# Successive Mutations of a Nanobody against a DUF1934 Domain-Containing Protein

The target was a DUF1934 domain-containing protein, shown here as a sequence that may be only one of its domains. The binder was a nanobody of 118 residues. Numbering runs sequentially along each chain shown, so it does not follow any antibody scheme.

Target sequence: MKIRMRNTIQFDEQLEVIDQLYDVEVHEKGDYSYLLFYNEEKEKVVIKFHGQELVMSRFSNPKTIMRFLKDSDSLAYIPTPMGMQEFIIQTNRYQVDGQKIELDYQLQNQEGHPFASYQLEITWG

Starting nanobody: QVQLQESGGGLVQAGGSLRLSCAGSGRTETLLPVAWFRQAPGKEREFVSSIGRDDESTVYRDSVKGRFTIARDNAANAVYLQMNSLKPEDTAVYYCAALSPARLMTYWGQGTQVTVSS

Predicted structure:
């Protein structure tokens, strides 16, 4: 079973598309679905989600956590060379339809300045 | 896959200069923030300097202020560290590190040796 992570990133004047395919394990527990895979750095990635919320955890050292809420701002905790940094996530679109997730979001620094914009499509099967 | 590559290290006499460069291998993706670290034998890796986005957000370790300059080379899509008035205590392996906005990951270079002889 495969997961496809297709992300279109806008940073300043640059547009980048990253399209990645991994082996995935799919689990259901309670109201949540779980997608488990290893990225190209061989770090474990867990996507825990339902129709209103998605939490992506990447088991880097320290751990990277991004929480997405359909209708609210939320937080991302991302390791940087200068230490762990907290970003504000503004989620502009969150849709779960079958085995497809669409996430459009913007990261902002703690001062509220835009860092980058993302259009993420996740499909599995 | 993103890989950082340092270049410009070497052997230099005290009072001399070197210029280190850091670039992402095989891609055009912007890497921010970019930071230089160094590690001498038997010591912990220590921060040297960093540069943020396009607004000259530069930070320096106190011991290198006035001697080292970090800057972006937008034409080369690289960051460099100009090291002047080098001292024997600057001897170390120098590493660059950067955040990829697209991947939200920190990448490290393999390091470049700087040796300052008295």
């Amino acid at each position: 079973m495969k997961i496809r992570m297709r992300n279109t990133i806008q940073f300043d004047e640059q547009l980048e598309v990253i399209d990645q395919l991994y082996d995935v394990e799919v689990h259901e527990k309670g109201d949540y679905s779980y997608l488990l895979f290893y990225n190209e750095e061989k770090e474990k990635v867990v996507i825990k989600f339902h129709g209103q919320e998605l939490v992506m955890s990447r088991f880097s050292n320290p751990k990277t956590i991004m929480r997405f809420l359909k209708d609210s701002d939320s937080l991302a905790y991302i390791p940087t060379p200068m230490g762990m940094q907290e970003f504000i996530i503004q989620t502009n679109r969150y849709q779960v339809d079958g085995q497809k997730i669409e996430l459009d979001y913007q990261l902002q620094n703690q001062e509220g300045h835009p860092f980058a914009s993302y259009q993420l499509e996740i499909t599995w099967g | 896959q993103v890989q950082l590559q340092e270049s410009g290290g070497g052997l230099v006499q005290a009072g001399g200069s070197l210029r280190l460069s850091c670039a992402g291998s095989g891609r055009t993706e912007t890497l921010l923030p970019v930071a230089w670290f160094r590690q001498a034998p038997g010591k912990e890796r220590e921060f040297v300097s960093s540069i943020g986005r396009d607004d000259e957000s530069t930070v320096y370790r106190d011991s290198v202020k006035g001697r080292f300059t970090i800057a972006r080379d937008n034409a080369a899509n690289a960051v460099y560290l100009q090291m002047n008035s080098l001292k024997p205590e600057d001897t170390a392996v120098y590493y660059c590190a950067a955040l990829s906005p697209a991947r939200l990951m920190t990448y490290w270079g393999q390091g470049t040796q700087v040796t300052v002889s008295s």

Structures and outcomes alike were computed, not measured: every verdict on binding rested on a predicted score for the interface.

The site on the target combined a greasy strand surface (Phe11, Met66, Ile78, Phe87, Leu107, Phe115, Tyr118) with an acidic edge (Glu16, Glu40, Glu41, Glu43) that also held Arg58. A loop of Thr80, Pro81 and Met82 bordered it. The nanobody met this site mainly through CDR1, CDR2 and a long CDR3. Each mutant below was compared with the current lead, at first the starting nanobody.

## 1. D54E and A102L

The first mutant carried D54E in CDR2 and A102L in CDR3. Asp54 had made no lasting contact with the target, while Ala102 had rested against the target's Ile9. Together the mutations were predicted to impair binding, and the starting nanobody remained the lead. Glu54 only grazed the target's Pro114. Leu102 kept Ile9 and added Glu16, Leu99 gained Phe87, and Thr30 lost its hydrogen bond to Gln14. The larger nonpolar side chain was perhaps poorly matched to charged Glu16.

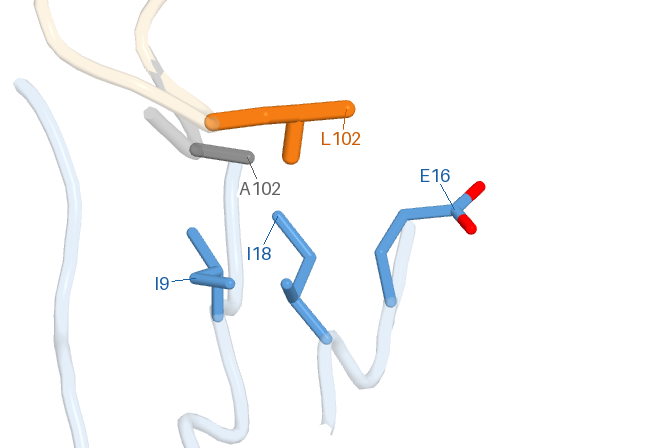
Close-up of A102L near the target's Ile9, Glu16 and Ile18, with the old side chain in gray, the new one in orange and target residues in blue. In every panel, a dashed line is a polar contact in that particular model; only those that persist from model to model count as bonds in the text.

## 2. R53W, A97K and L104F

Arg53 in CDR2 had touched the target's Phe11 and Phe115, formed a salt bridge with Asp12 and hydrogen-bonded to the backbone of Phe115. In CDR3, Ala97 had lain against Pro81, and Leu104 had covered Met66, Ile78, Leu107 and Tyr118 while its backbone hydrogen-bonded to Arg58. Changing all three brought a large predicted loss, so the lead did not change. The model could not place this mutant reliably, which left no contacts to explain the result or to separate the three mutations.

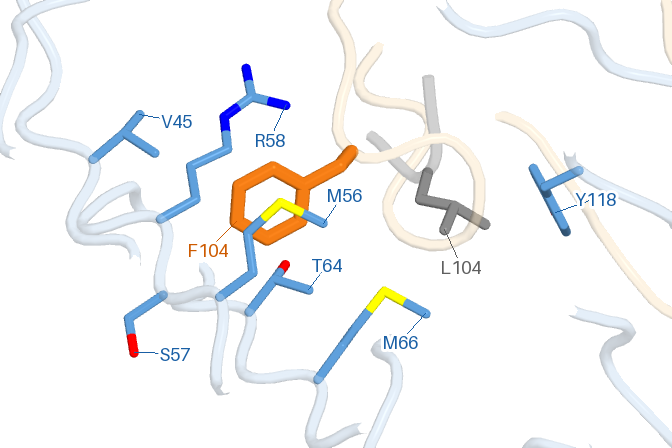
Close-up of L104F with the target's Val45, Met56, Ser57, Arg58, Thr64, Met66 and Tyr118.

## 3. A98K and Y107T

Both mutations fell in CDR3, at residues with only marginal contacts: Ala98 near the target's Pro81 and Tyr107 near its Glu41. The pair was predicted to impair binding severely, and the starting nanobody was kept. Again no dependable placement emerged. Lysine's long, charged side chain may have suited the surroundings of nonpolar Pro81 poorly, but the contacts could not confirm this.

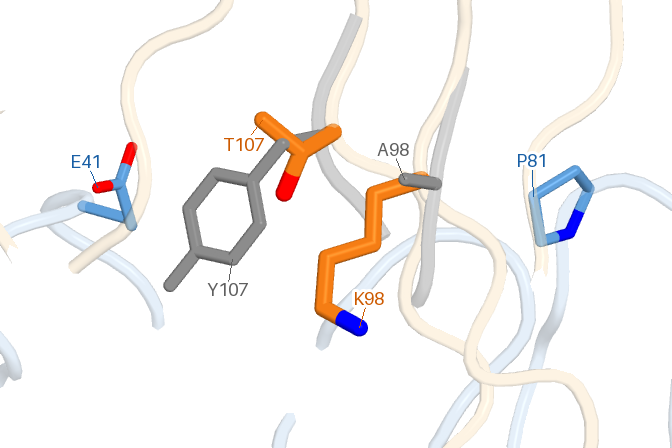
Close-up of A98K and Y107T near the target's Glu41 and Pro81, with the variant laid onto the earlier design's pose.

## 4. R53F and M105R

R53F removed the arginine that had bridged to the target's Asp12 and touched Phe11 and Phe115. M105R, in CDR3, replaced a methionine that had lain against Glu41 and Arg58. This mutant was predicted to improve binding and became the current lead. Phe53 now met Gln85, Phe87 and Phe115, while Arg105 contacted Glu41 and formed a salt bridge with Glu43, despite sitting near the like-charged Arg58. Asp54 also gained a hydrogen bond to Asn109. An aromatic ring among phenylalanines and a positive charge among glutamates both made chemical sense, but the gain could not be divided between them.

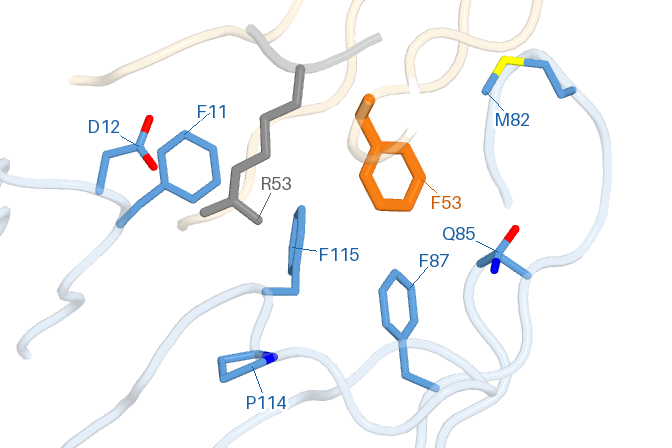
Close-up of R53F with the target's Phe11, Asp12, Met82, Gln85, Phe87, Pro114 and Phe115.

## 5. E29K, A98V and R105Q

In the current lead, Glu29 of CDR1 barely met the target's Glu16, Ala98 grazed Pro81, and Arg105 held Glu41 and Glu43. The triple mutant was predicted to impair binding, and the lead was retained. Lys29 did gain a salt bridge with Glu13 and contacts with Asp12, including a backbone hydrogen bond, while Val98 changed little. Gln105, however, touched only Arg58, and Thr30 lost both hydrogen bonds to Glu16. The loss of positive charge at position 105 was one plausible cause.

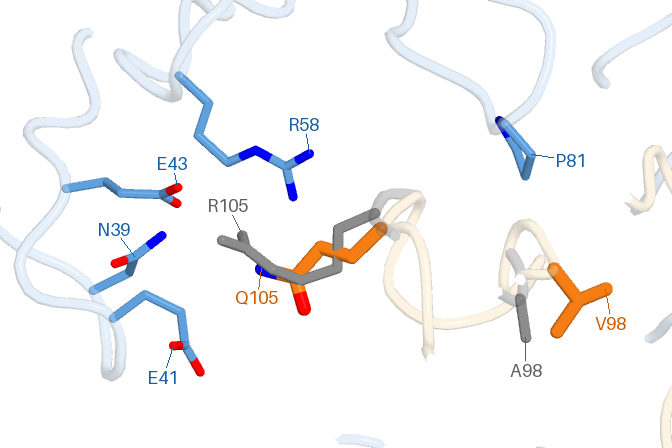
Close-up of A98V and R105Q with the target's Asn39, Glu41, Glu43, Arg58 and Pro81.

## 6. T30L and L104F

Thr30 in CDR1 had touched the target's Phe11 and hydrogen-bonded to Glu16 through both backbone and side chain. Leu104 had covered Met66, Ile78 and Leu107. A predicted loss followed, and the lead stood. Phe104 kept its predecessor's contacts and added Tyr118. Leu30 reached Phe11 and Gln14 but made neither hydrogen bond to Glu16, and Asp54 lost its bond to Asn109. Leucine's nonpolar side chain could not replace threonine's polar contact, which may have mattered.

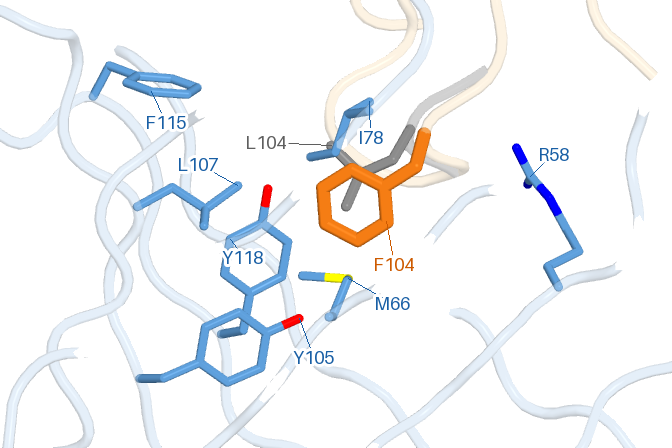
Close-up of L104F with the target's Arg58, Met66, Ile78, Tyr105, Leu107, Phe115 and Tyr118.

## 7. F53W, A97R and R105Y

Here the changes struck Phe53, which had met the target's Gln85, Phe87 and Phe115; Ala97, which had lain against Pro81; and Arg105, the partner of Glu41 and Glu43. The predicted loss was large, and the current lead was kept. No trustworthy placement was obtained. Tyrosine's lack of positive charge beside the glutamates was a possible contributor, but the three mutations could not be told apart.

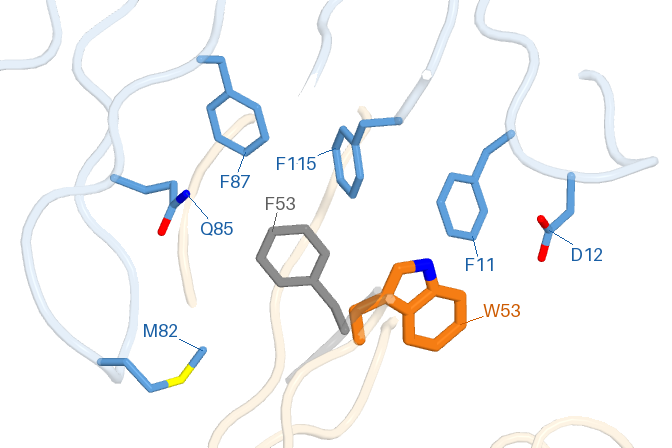
Close-up of F53W with the target's Phe11, Asp12, Met82, Gln85, Phe87 and Phe115, the variant laid onto the earlier design's pose.

## 8. D54L, P101L and L104F

Asp54 had hydrogen-bonded to the target's Asn109. Pro101 had touched Phe11 and Phe115, with a backbone hydrogen bond to Tyr118, and Leu104 had covered Met66, Ile78 and Leu107. Predicted binding was essentially unchanged, and the lead was not replaced. Leu54 exchanged its polar bond for contact with Phe115. Leu101 kept Phe11 and the backbone bond but lost Phe115, and Phe104 added Tyr118. Gains and losses may simply have offset one another.

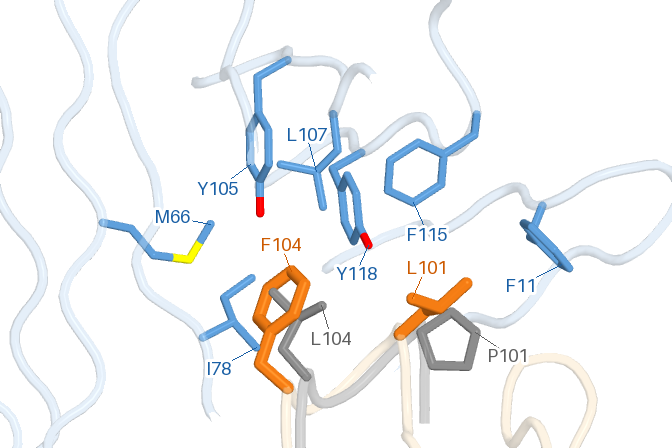
Close-up of P101L and L104F with the target's Phe11, Met66, Ile78, Tyr105, Leu107, Phe115 and Tyr118.

## 9. P101L and L104F

This mutant repeated two of the preceding mutations but kept Asp54. The old residues were again Pro101, on the target's Phe11 and Phe115, and Leu104, on Met66, Ile78 and Leu107. No clear change in binding was predicted, so the lead held. Leu101 again lost Phe115 and Phe104 again gained Tyr118. Glu29 gained a backbone hydrogen bond to Glu16, while Arg103 lost contact with Ile18. Against this background, then, D54L had made no visible difference.

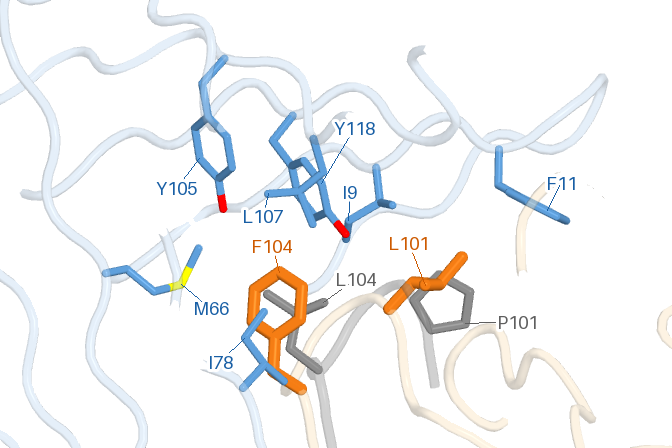
Close-up of P101L and L104F with the target's Ile9, Phe11, Met66, Ile78, Tyr105, Leu107 and Tyr118.

## 10. L99P, R103F and R105K

All three mutations lay in CDR3. Leu99 had touched the target's Phe115; Arg103 had met Ile18, bridged to Glu40 and hydrogen-bonded through its backbone to Arg58; Arg105 had paired with Glu43. The mutant was predicted to impair binding greatly, and the lead was unchanged. Its placement was unreliable. Phenylalanine could not preserve the charge pairing with Glu40, a possible factor. Because R105K retained a positive charge, charge at position 105 alone could not explain the result.

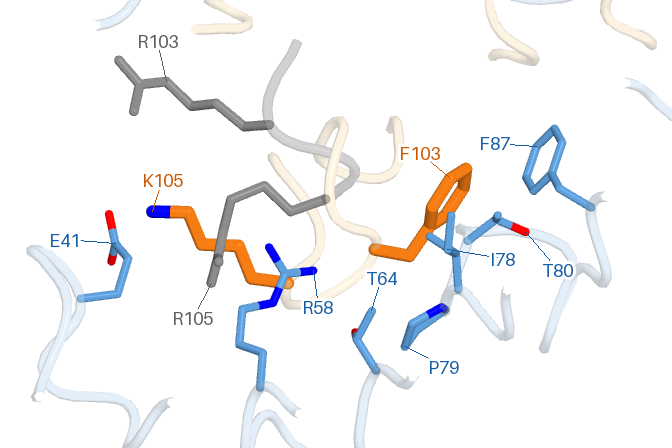
Close-up of R103F and R105K with the target's Glu41, Arg58, Thr64, Ile78, Pro79, Thr80 and Phe87, the variant laid onto the earlier design's pose.

## 11. R103N and L104Y

Arg103 again supplied the salt bridge to the target's Glu40 and the contact with Ile18, and Leu104 the cover over Met66, Ile78 and Leu107. Binding was predicted to be impaired, and the lead remained in place. Asn103 kept only the backbone hydrogen bond to Arg58. Tyr104 added Tyr118 and a hydrogen bond to Tyr105, yet these did not rescue the mutant. Losing the charge pairing with Glu40 was a likely cost, though L104Y could not be excluded.

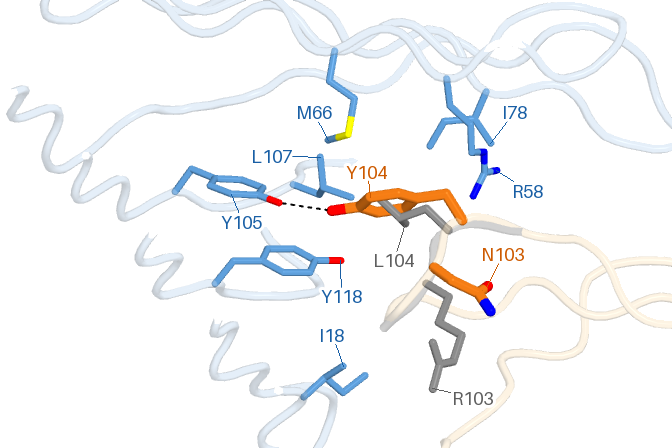
Close-up of R103N and L104Y with the target's Ile18, Arg58, Met66, Ile78, Tyr105, Leu107 and Tyr118.

## 12. E29N, D54Q and P101F

Glu29 had scarcely met the target's Glu16, Asp54 had hydrogen-bonded to Asn109, and Pro101 had rested on Phe11 and Phe115. The prediction was level with the current lead, which was kept. Asn29 hydrogen-bonded to Gln14; Gln54 retained Asn109 and added Phe115; Phe101 added Phe87. Against these gains, Thr30 lost its backbone bond to Glu16, and Arg103 exchanged Glu40 for Glu16. The additional contacts did not explain why no gain appeared.

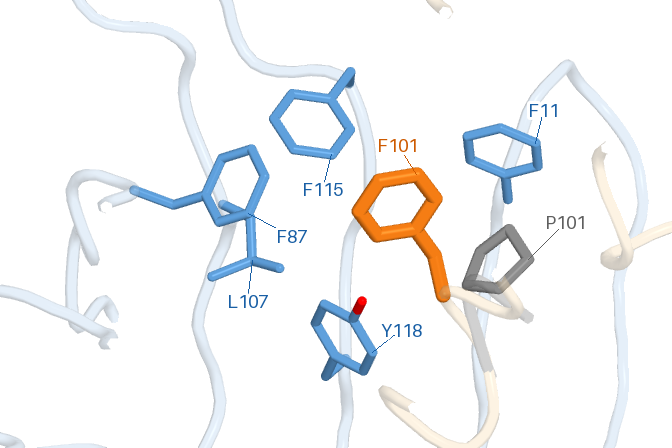
Close-up of P101F with the target's Phe11, Phe87, Leu107, Phe115 and Tyr118.

## 13. D54L and L104Y

Asp54 and its hydrogen bond to the target's Asn109 were replaced together with Leu104, which had covered Met66, Ile78 and Leu107. The result was a predicted loss, and the lead survived. Leu54 touched Asn109 and Phe115. Tyr104 gained Tyr118 and a hydrogen bond to Tyr105, while Arg105 lost contact with Glu41. Since D54L had been tolerated alongside P101L and L104F, suspicion fell on Tyr104, whose polar hydroxyl may have suited this greasy patch poorly.

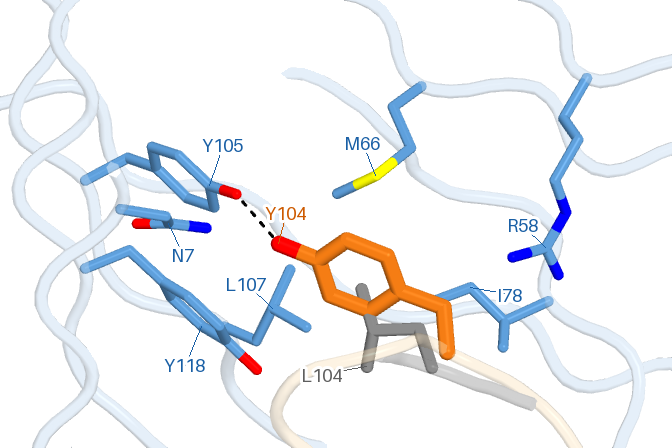
Close-up of L104Y with the target's Asn7, Arg58, Met66, Ile78, Tyr105, Leu107 and Tyr118.

## 14. P101L, L104F and T106V

The pair P101L and L104F returned, now with T106V at the end of CDR3. Pro101 had met the target's Phe11 and Phe115, Leu104 had met Met66, Ile78 and Leu107, and Thr106 had lain against Pro81. This mutant was predicted to improve binding and became the current lead. Leu101 kept both phenylalanines, Phe104 added Tyr118, and Val106 touched Thr80 as well as Pro81. Asp54 gained a hydrogen bond to His113. Because the pair alone had brought no clear change, T106V appeared to make the difference in this setting, perhaps because valine is less polar beside proline.

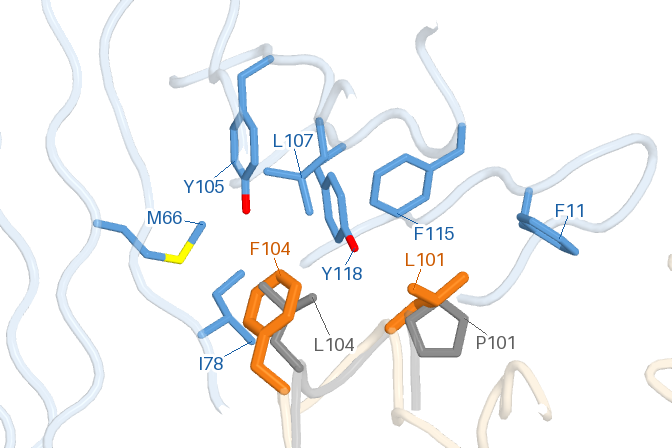
Close-up of P101L and L104F with the target's Phe11, Met66, Ile78, Tyr105, Leu107, Phe115 and Tyr118.

## 15. P33I and F53L

Pro33 in CDR1 had made no lasting contact, whereas Phe53 had touched the target's Phe87 and Phe115. Binding was predicted to stay about the same, and the lead was retained. Ile33 reached Thr80, Pro81 and Met82. Leu53 came only marginally near Phe11, but the binder's Leu32 took up contact with Phe87 and Phe115. That nonpolar replacement may have compensated for the missing ring.

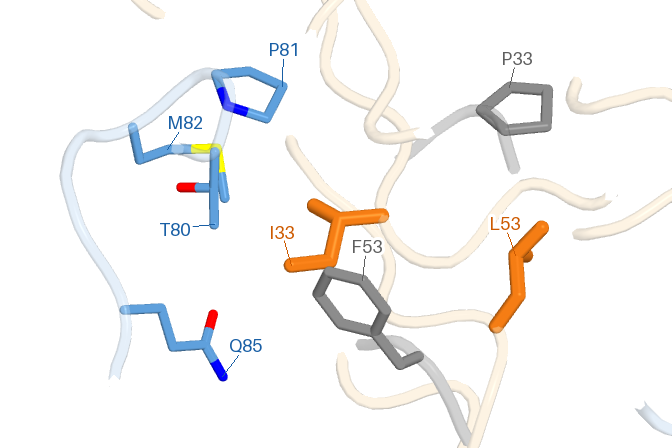
Close-up of P33I and F53L with the target's Thr80, Pro81, Met82 and Gln85, the old binder laid onto the new pose.

## 16. L32I and R105S

Leu32 had rested on the target's Phe11, and Arg105 had touched Glu41 and Arg58 while bridging to Glu43. A large predicted loss resulted, leaving the lead as it was. Ile32 still met Phe11, but Ser105 barely reached Arg58. Asp54 also lost its bond to His113. Serine's small, uncharged side chain could not replace arginine among the glutamates, the likeliest reason visible in the contacts.

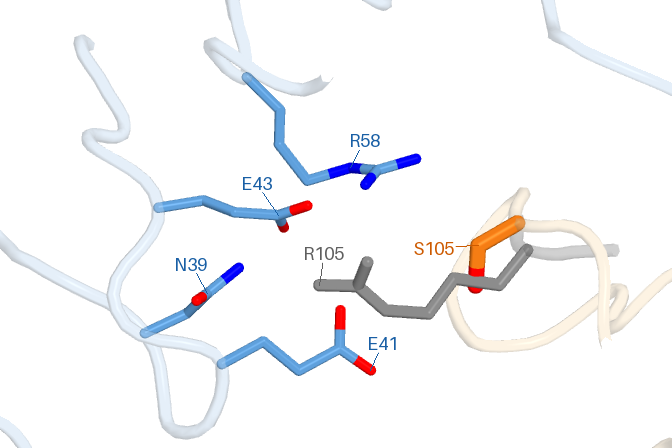
Close-up of R105S with the target's Asn39, Glu41, Glu43 and Arg58.

## 17. F104L and R105E

Phe104 had covered the target's Met66, Ile78, Leu107 and Tyr118, beside Arg105 and its salt bridge to Glu43. Replacing both was predicted to impair binding strongly, so the lead was not displaced. Leu104 kept Met66, Ile78 and the backbone bond to Arg58 but lost Leu107 and Tyr118. Glu105 touched Arg58 yet sat near Glu41 and Glu43, where repulsion between like charges probably contributed.

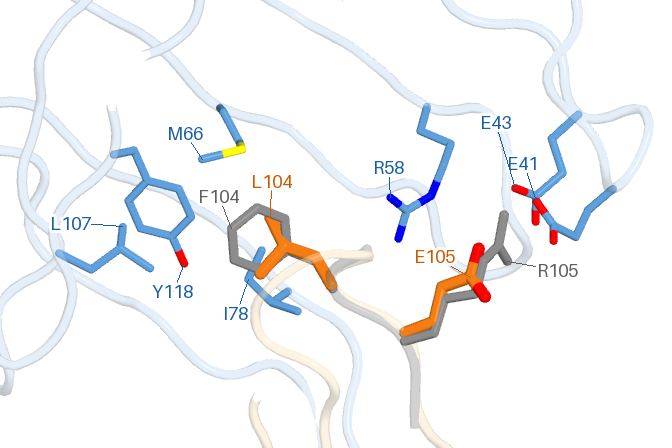
Close-up of F104L and R105E with the target's Glu41, Glu43, Arg58, Met66, Ile78, Leu107 and Tyr118.

## The overall best design

The best design was the mutant with P101L, L104F and T106V, built on the earlier R53F and M105R. Its predicted gain over the starting nanobody was large.

Best design: QVQLQESGGGLVQAGGSLRLSCAGSGRTETLLPVAWFRQAPGKEREFVSSIGFDDESTVYRDSVKGRFTIARDNAANAVYLQMNSLKPEDTAVYYCAALSLARFRVYWGQGTQVTVSS

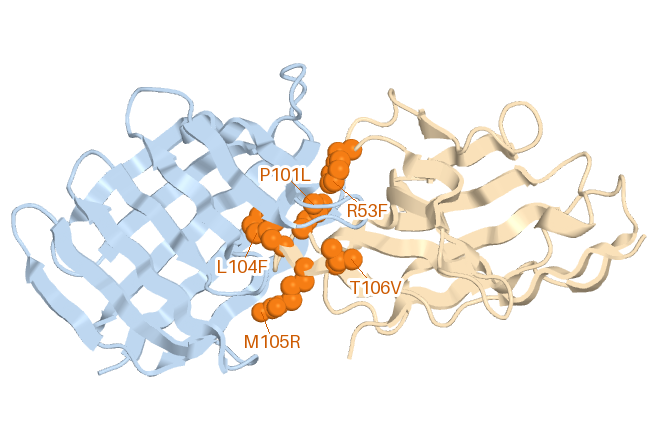
The whole complex, with the target in pale blue, the binder in pale orange and side chains that differ from the start as orange spheres.

## What this target wanted from a binder

The predictions favored arginine at position 105, facing the target's Glu41 and Glu43. Every replacement of it lost, including lysine, although always in company with other mutations. Arg103, which paired with Glu40, followed the same pattern in two mutants.

At position 104, a nonpolar side chain suited Met66, Ile78 and Leu107. Phenylalanine also reached Tyr118, but its benefit was never isolated, and both tyrosine mutants lost. Position 101 accepted proline, leucine or phenylalanine against Phe11. Valine at 106, beside Thr80 and Pro81, had the clearest individual support.

Phenylalanine at 53 fitted Phe87 and Phe115, yet leucine was tolerated; both tryptophan mutants failed amid other changes. Thr30 was worth keeping for its hydrogen bonds to Glu16, while position 54 was more permissive. The predictions advised against an acidic residue at 105 and urged caution with lysine or arginine at 97 and lysine at 98, near Pro81, though none of these was tested alone.